Engineering an antibody Fv against a Bacillota mRNA interferase

This site on a Bacillota mRNA interferase poses a mixed chemical problem. Its strands and loops present arginines beside nonpolar side chains and exposed backbone, so a binder must pair charges, cover greasy surface and replace the hydrogen bonds of displaced water.

Target sequence: MKEFIYRKGDVFLADLGIPHGSEQGGRRPVVIIQNDDGCVYSPTVTMVPMTTAIKKPFQKSHYILRYSDCIRYRSMVEAEQIQTIDKDRIIRRIGHLDPRDISGIEEAMRNHFGFDIPDCIEAP

Starting Fv: VH: QVQLRESGPGLVKPSQTLSLTCTVSGDSINKAWDDLNWIRQRPGRGLEWIGYIDHEGITTYNPSLRSRIAISLETAKNQLSLRLSSVSAADTAIYYCARAILIWFEDGAIETITFWGQGTLVTVSS VL: DIQMTQSPSSLSASVGDRVTITCRASHNIRYNLNWYQQKPGKAPKLLIYAAKNLQSGVPSRFSGSGSRTDFTLTISSLQPEDFAAYYCQQGRSNRYTFGQGTRLEIK

Predicted complex (target, then binder):
Amino acid sequence: MKEFIYRKGDVFLADLGIPHGSEQGGRRPVVIIQNDDGCVYSPTVTMVPMTTAIKKPFQKSHYILRYSDCIRYRSMVEAEQIQTIDKDRIIRRIGHLDPRDISGIEEAMRNHFGFDIPDCIEAP
Amino acid sequence: QVQLRESGPGLVKPSQTLSLTCTVSGDSINKAWDDLNWIRQRPGRGLEWIGYIDHEGITTYNPSLRSRIAISLETAKNQLSLRLSSVSAADTAIYYCARAILIWFEDGAIETITFWGQGTLVTVSS
Amino acid sequence: DIQMTQSPSSLSASVGDRVTITCRASHNIRYNLNWYQQKPGKAPKLLIYAAKNLQSGVPSRFSGSGSRTDFTLTISSLQPEDFAAYYCQQGRSNRYTFGQGTRLEIK
Repeated sequence: MKEFIYRKGDVFLADLGIPHGSEQGGRRPVVIIQNDDGCVYSPTVTMVPMTTAIKKPFQKSHYILRYSDCIRYRSMVEAEQIQTIDKDRIIRRIGHLDPRDISGIEEAMRNHFGFDIPDCIEAP
Repeated sequence: QVQLRESGPGLVKPSQTLSLTCTVSGDSINKAWDDLNWIRQRPGRGLEWIGYIDHEGITTYNPSLRSRIAISLETAKNQLSLRLSSVSAADTAIYYCARAILIWFEDGAIETITFWGQGTLVTVSS
Repeated sequence: DIQMTQSPSSLSASVGDRVTITCRASHNIRYNLNWYQQKPGKAPKLLIYAAKNLQSGVPSRFSGSGSRTDFTLTISSLQPEDFAAYYCQQGRSNRYTFGQGTRLEIK
């Protein structure tokens, strides 16, 4: 089993296995959305999968990623597809998202979950 | 256009270390979505994957050869290296460097070994 | 590791024939299978990726099918330039594995 360092906004290639129902599955890039402190000793990591199937792009829980050296194809994340997966599903590190993309994904998650942001927000 | 070219000695004595270099031209070797591979083909045999290295220098090796392999990048020279220690006649082969490309499609992604060097023959003989 | 078994090891066929080569994986690899062509004295060339997708520039007489453990490469009408070795390769695990190869000879 490979040992990776996981940081929020990191993009990894993962094997999510056979999907059940409408869950995203298969081999695909995923974005780590978990804070760095929680990753080191846990057997799991929390992420959102990336997709090139751009469906309902204006839905508030969806975020279209900016192109970069890291993002080669027009891609979207769907916050409702958030999963906690075992680290043995991680294949290799691809890169790290632009801070604006990380913020956009976080906003999509807030929209999906309906969280209020506290007045004093700690730095990540 | 991406081109890969293997270089190194064509003859290596048994028990020594085989040392090869792959020079990549037409593109940088530190691309985030790709990995650089060594693959060999022994006489009359099929293709055998040796290992790869990603843009961050993280290696993955064929378990049957793992104890003898070292793959490294020299990013400033746009070069990939292979060292295979303690060689024998069984290591006589054509050695290829190759770049795998991550292709996304509707159902997911797959790595494909898309760009291949011409290959270089290494003979292990007294 | 995931073992890949190709069949047949070699075969002879005539120009115009329909040729089928099979590849079996020891584990479920879903769609994670690539096919390569290697002509004598040349490096391998990608033909088909993800079991059934034709690589750019590859003639439409080549096609791929299958999933999970059983995969097939088909050449619908064999041409003289198709004389080559053919390899399947699994990409499910991070340690790539090739089949042993199939040599296609023209009668």

Residues are numbered sequentially along each chain. Binder residues are marked HC (heavy chain) or LC (light chain), and unmarked residues belong to the target. All structures and binding outcomes here are computed predictions, not measurements. Each variant is compared with its parent, the best design so far.

1. HC G108L replaces a CDR-H3 glycine that only grazes target R27. Versus the parent, this variant is predicted to be the stronger binder. The leucine also makes little contact, but HC H55 now packs against I94 and hydrogen-bonds to its backbone, and HC W104 meets R28. Backbone hydrogen bonds from HC W33 to R92 and LC G91 to R27 disappear. The benefit may be indirect, with leucine restricting a flexible loop. The mutation is kept.

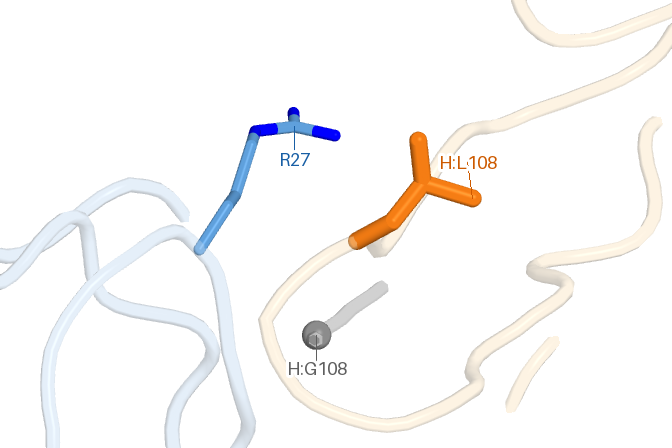
HC G108L beside target R27, with the old side chain gray, the new one orange and the target blue. Dashes in these pictures mark polar contacts in a single prediction; the description keeps to bonds found in a majority of the models.

2. HC D35E + I103Y alters an aspartate salt-bridged to target R92 and an isoleucine that brushes Y73. Calculations indicate that the pair is neutral toward complex formation. The glutamate keeps the bridge and adds packing against R92, while the tyrosine remains peripheral. Both seem to do much the same job as their predecessors, and the parent stays.

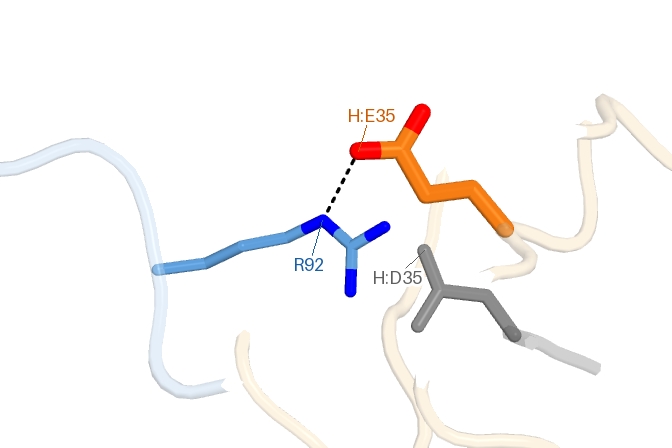
HC D35E beside target R92.

3. HC D35S removes the charge that pairs with target R92. Once it is made, the binder is expected to grip about as tightly as the parent. Serine scarcely reaches R92, but the HC W33 backbone regains its hydrogen bond to that arginine. This salt bridge appears dispensable, perhaps because R92 has other partners, including HC E111. The mutation is not adopted.

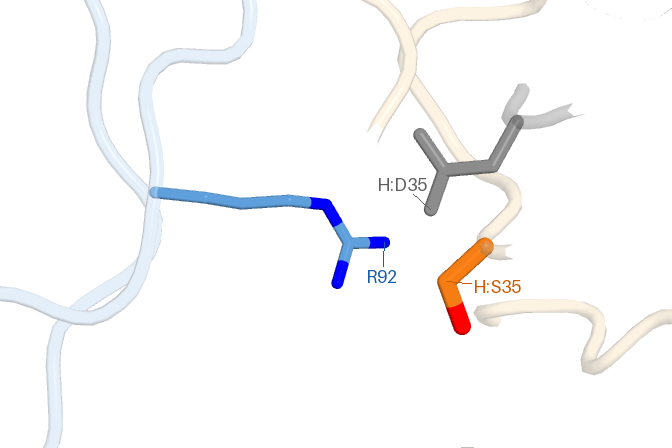
HC D35S beside target R92.

4. HC H55Y replaces the CDR-H2 histidine that lies against target I94 and hydrogen-bonds to its backbone. Predicted binding is indistinguishable from the parent's. Tyrosine gives up the hydrogen bond and rests on R93 and I94, while contacts shift in the other HC loops. Gains and losses plausibly cancel, and histidine stays.

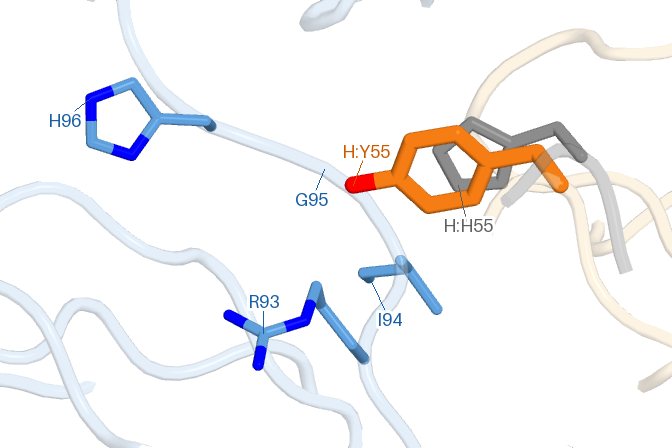
HC H55Y with target R93, I94, G95 and H96.

5. LC G91N adds a side chain to a CDR-L3 glycine in marginal contact with target R27. The model rates this variant and the parent as equally good binders. LC N91 hydrogen-bonds to R27, while HC W104 loses its packing against R28. The new bond uses the binder's backbone, so the asparagine side chain probably adds little. The parent is unchanged.

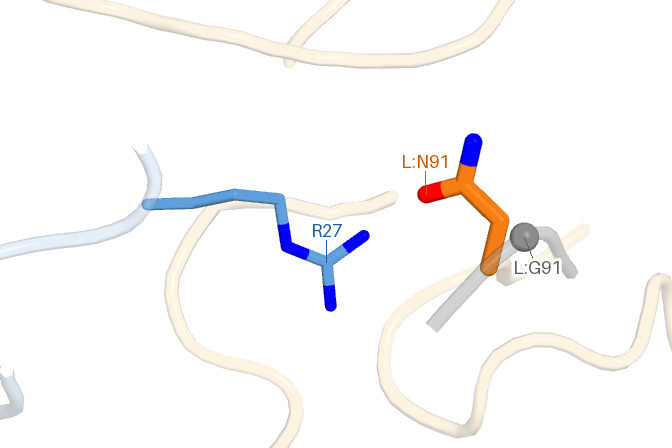
LC G91N beside target R27.

6. HC L102D + D107S changes a leucine that contacts target L13 and bonds through its backbone to Y73, along with an aspartate that skims G25 through R28. Calculations indicate that the pair strongly disfavors complex formation. No reliable bound arrangement emerges, so new contacts cannot be assigned. A carboxylate beside nonpolar L13 may be costly, as may removing one near R27 and R28, but the effects cannot be separated. Both mutations are dropped.

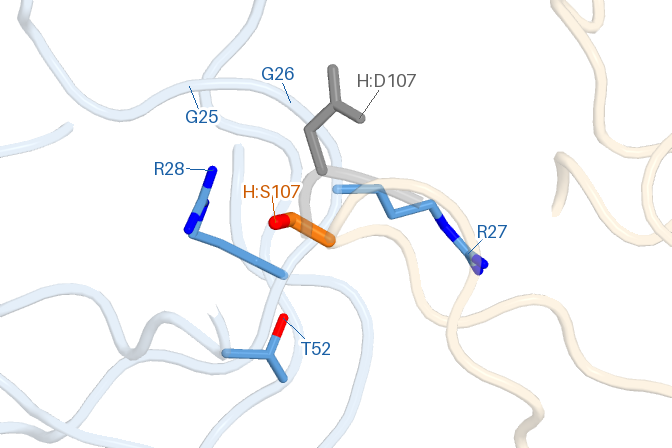
HC D107S, with the variant superimposed on the parent's pose, beside target G25, G26, R27, R28 and T52.

7. HC A32G removes a CDR-H1 methyl group that rests on target I94. With this change, the binder is expected to grip more tightly than the parent. The glycine backbone hydrogen-bonds to R92, and HC W104 trades packing for a hydrogen bond at S75, although bonds from HC H55 to I94 and HC T60 to K2 are lost. Glycine may let the loop settle into a conformation that a side chain hinders. The mutation is carried forward.

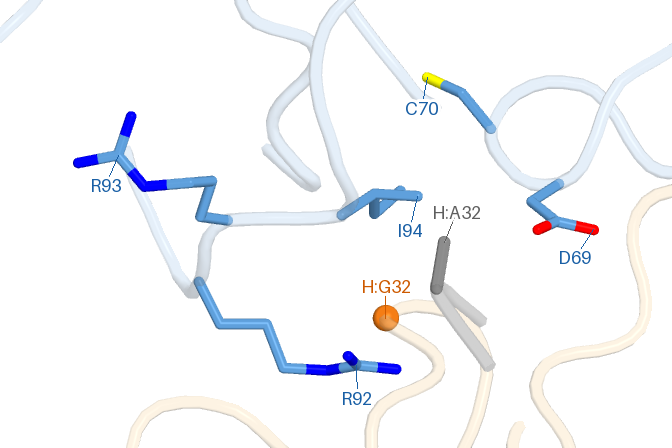
HC A32G with target D69, C70, R92, R93 and I94.

8. HC L102W enlarges the leucine that touches target L13 and bonds through its backbone to Y73. The prediction is looser binding than the parent's. Tryptophan spreads across L13, R27 and R92, but the Y73 bond disappears, as does the salt bridge from HC E111 to R27. The large ring probably disturbs charge pairing around these arginines. Leucine is retained.

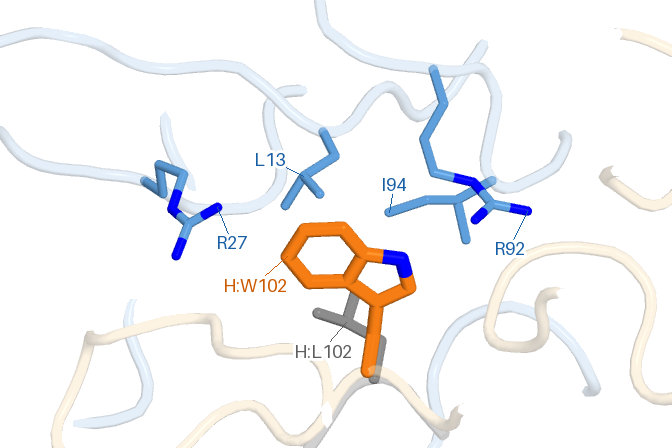
HC L102W with target L13, R27, R92 and I94.

9. HC G32K puts a long, positive side chain on the glycine whose backbone bonds to target R92. Versus the parent, this variant is predicted to be a far weaker binder. Lysine keeps that bond and adds packing and a salt bridge with D69, while HC A109 loses its packing against R27. These contacts do not explain so large a penalty. Lost glycine flexibility or positive charge near R92 and R93 may contribute. Glycine stays.

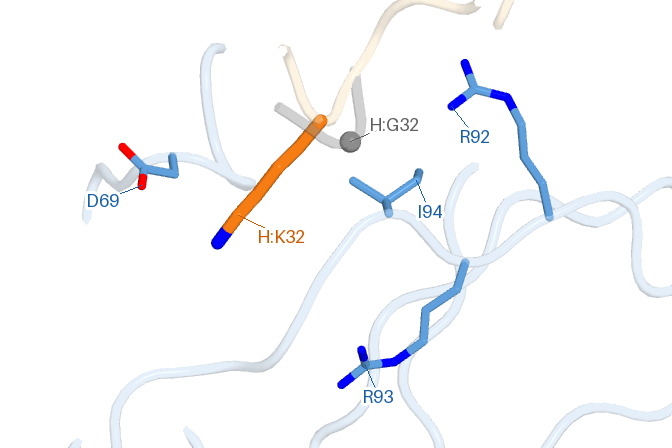
HC G32K with target D69, R92, R93 and I94.

10. HC W33E replaces a tryptophan that nestles among target P29, C70, R72, Y73 and I94 and hydrogen-bonds to the C70 backbone. Calculations indicate that the mutation strongly disfavors binding. Glutamate lies against I71 and R72 and forms a salt bridge and hydrogen bond with R72, but abandons the ring's other partners. New polar contacts apparently cannot repay the loss of broad nonpolar burial. The variant is discarded.

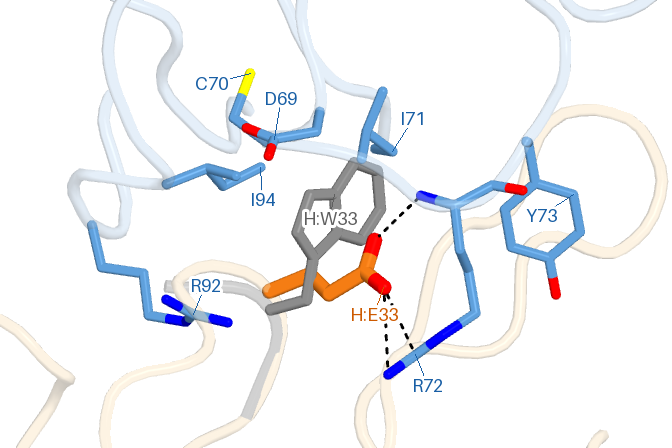
HC W33E with target D69, C70, I71, R72, Y73, R92 and I94.

11. HC E56D + E111D shortens two glutamates. The first packs and pairs with target R93, and the second forms salt bridges with R27 and R92. Once both mutations are made, the binder is expected to hold the target more tightly than the parent does. The bridges all survive, packing from HC 56 onto R93 is lost, and HC I58 gains contact with F4. Shorter side chains may pair the same charges while sacrificing less freedom of motion, though neither mutation can be credited alone. Both are kept.

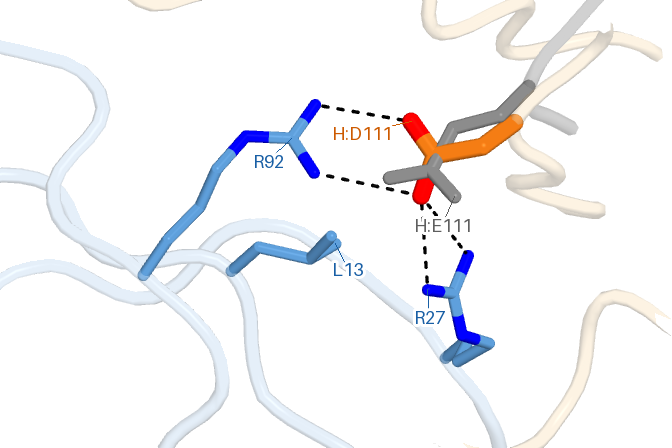
HC E111D with target L13, R27 and R92.

12. HC W104F shrinks a CDR-H3 ring that covers target P29, M50, T51, T52, Y73 and S75. Predicted binding is looser than the parent's. Phenylalanine retains only P29, T52 and Y73, and backbone hydrogen bonds from HC L102 to Y73 and HC D107 to T52 vanish. Despite gains at HC W33 and a bond from HC D107 to R28, the smaller rigid ring seems to surrender contact without enough compensation. The parent stays.

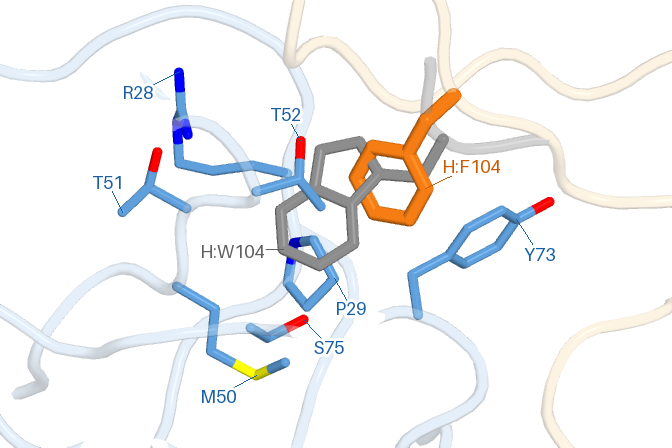
HC W104F with target R28, P29, M50, T51, T52, Y73 and S75.

13. HC W104M exchanges the same broadly packed tryptophan for a flexible thioether side chain. Versus the parent, this variant is computed to be the stronger binder. Methionine touches the same residues as phenylalanine, and HC L102 and HC D107 lose the same bonds, with the latter again reaching R28. Here, however, the HC M104 backbone bonds to Y73, the HC L102 backbone bonds to R72, and HC L108 settles against G26. Flexibility probably lets the loop reseat in a way that neither ring allows. The mutation is kept.

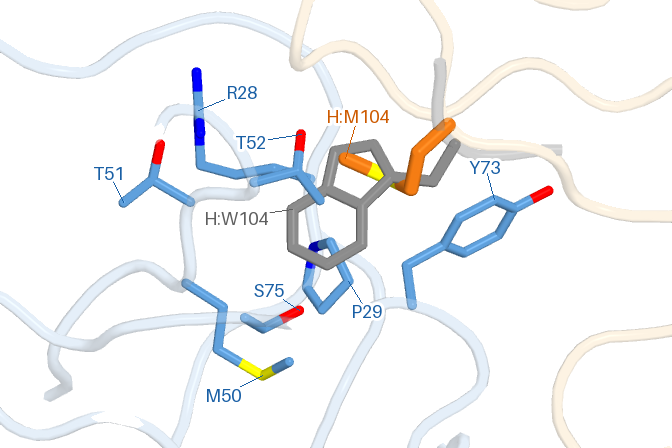
HC W104M with target R28, P29, M50, T51, T52, Y73 and S75.

14. LC R92E reverses the charge of an arginine that pairs with target D15 and bonds through its backbone to R27. Calculations indicate a neutral effect on complex formation. Glutamate loses these contacts and sits near the like charge of D15, but LC R30 forms its own salt bridge with D15, which may offset the cost. The parent is retained.

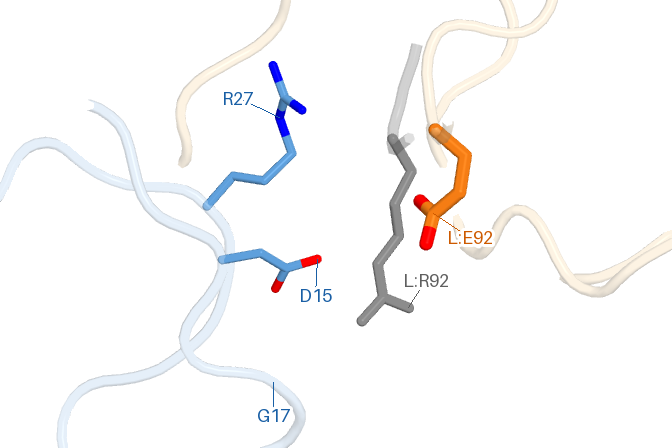
LC R92E with target D15, G17 and R27.

The best design is variant 13, which carries HC A32G + E56D + W104M + G108L + E111D. It is predicted to bind far better than the starting Fv, and its interface is modelled with confidence.

Final Fv: VH: QVQLRESGPGLVKPSQTLSLTCTVSGDSINKGWDDLNWIRQRPGRGLEWIGYIDHDGITTYNPSLRSRIAISLETAKNQLSLRLSSVSAADTAIYYCARAILIMFEDLAIDTITFWGQGTLVTVSS VL: DIQMTQSPSSLSASVGDRVTITCRASHNIRYNLNWYQQKPGKAPKLLIYAAKNLQSGVPSRFSGSGSRTDFTLTISSLQPEDFAAYYCQQGRSNRYTFGQGTRLEIK

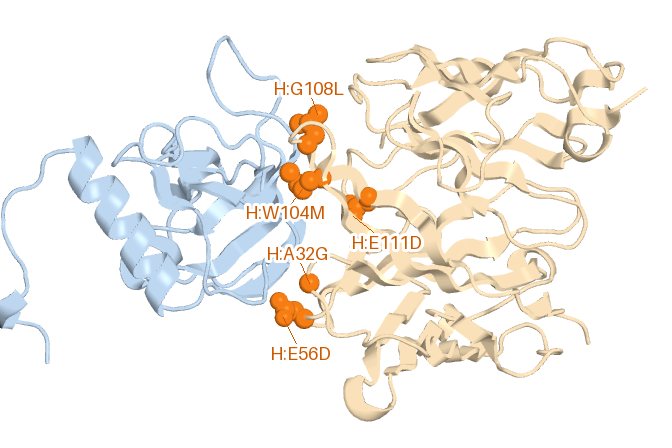
The final complex, with the target pale blue, the binder pale orange and side chains that differ from the start shown as orange spheres.

The predictions favor a binder that meets this target's arginines with carboxylates: HC D34 at R72, HC D56 at R93, HC D107 at R28, and HC D111 at R27 and R92. Aspartate is preferred to glutamate at HC 56 and HC 111, at least in combination. Nonpolar contact is best supplied by a broad ring at HC W33, a moderately sized HC L102 against L13, and a pliable HC M104 against P29, T52 and Y73. Glycine at HC 32 and leucine at HC 108 are also favored, probably for their effects on loop shape. HC 35, HC 55, HC 103, LC 91 and LC 92 tolerate the substitutions tried.

The models argue against lysine at HC 32, glutamate at HC 33, tryptophan at HC 102, phenylalanine at HC 104, and the combination HC L102D + D107S. At this site, a new salt bridge or a larger contact surface does not by itself improve predicted binding, so each must be weighed against the packing and backbone hydrogen bonds around it.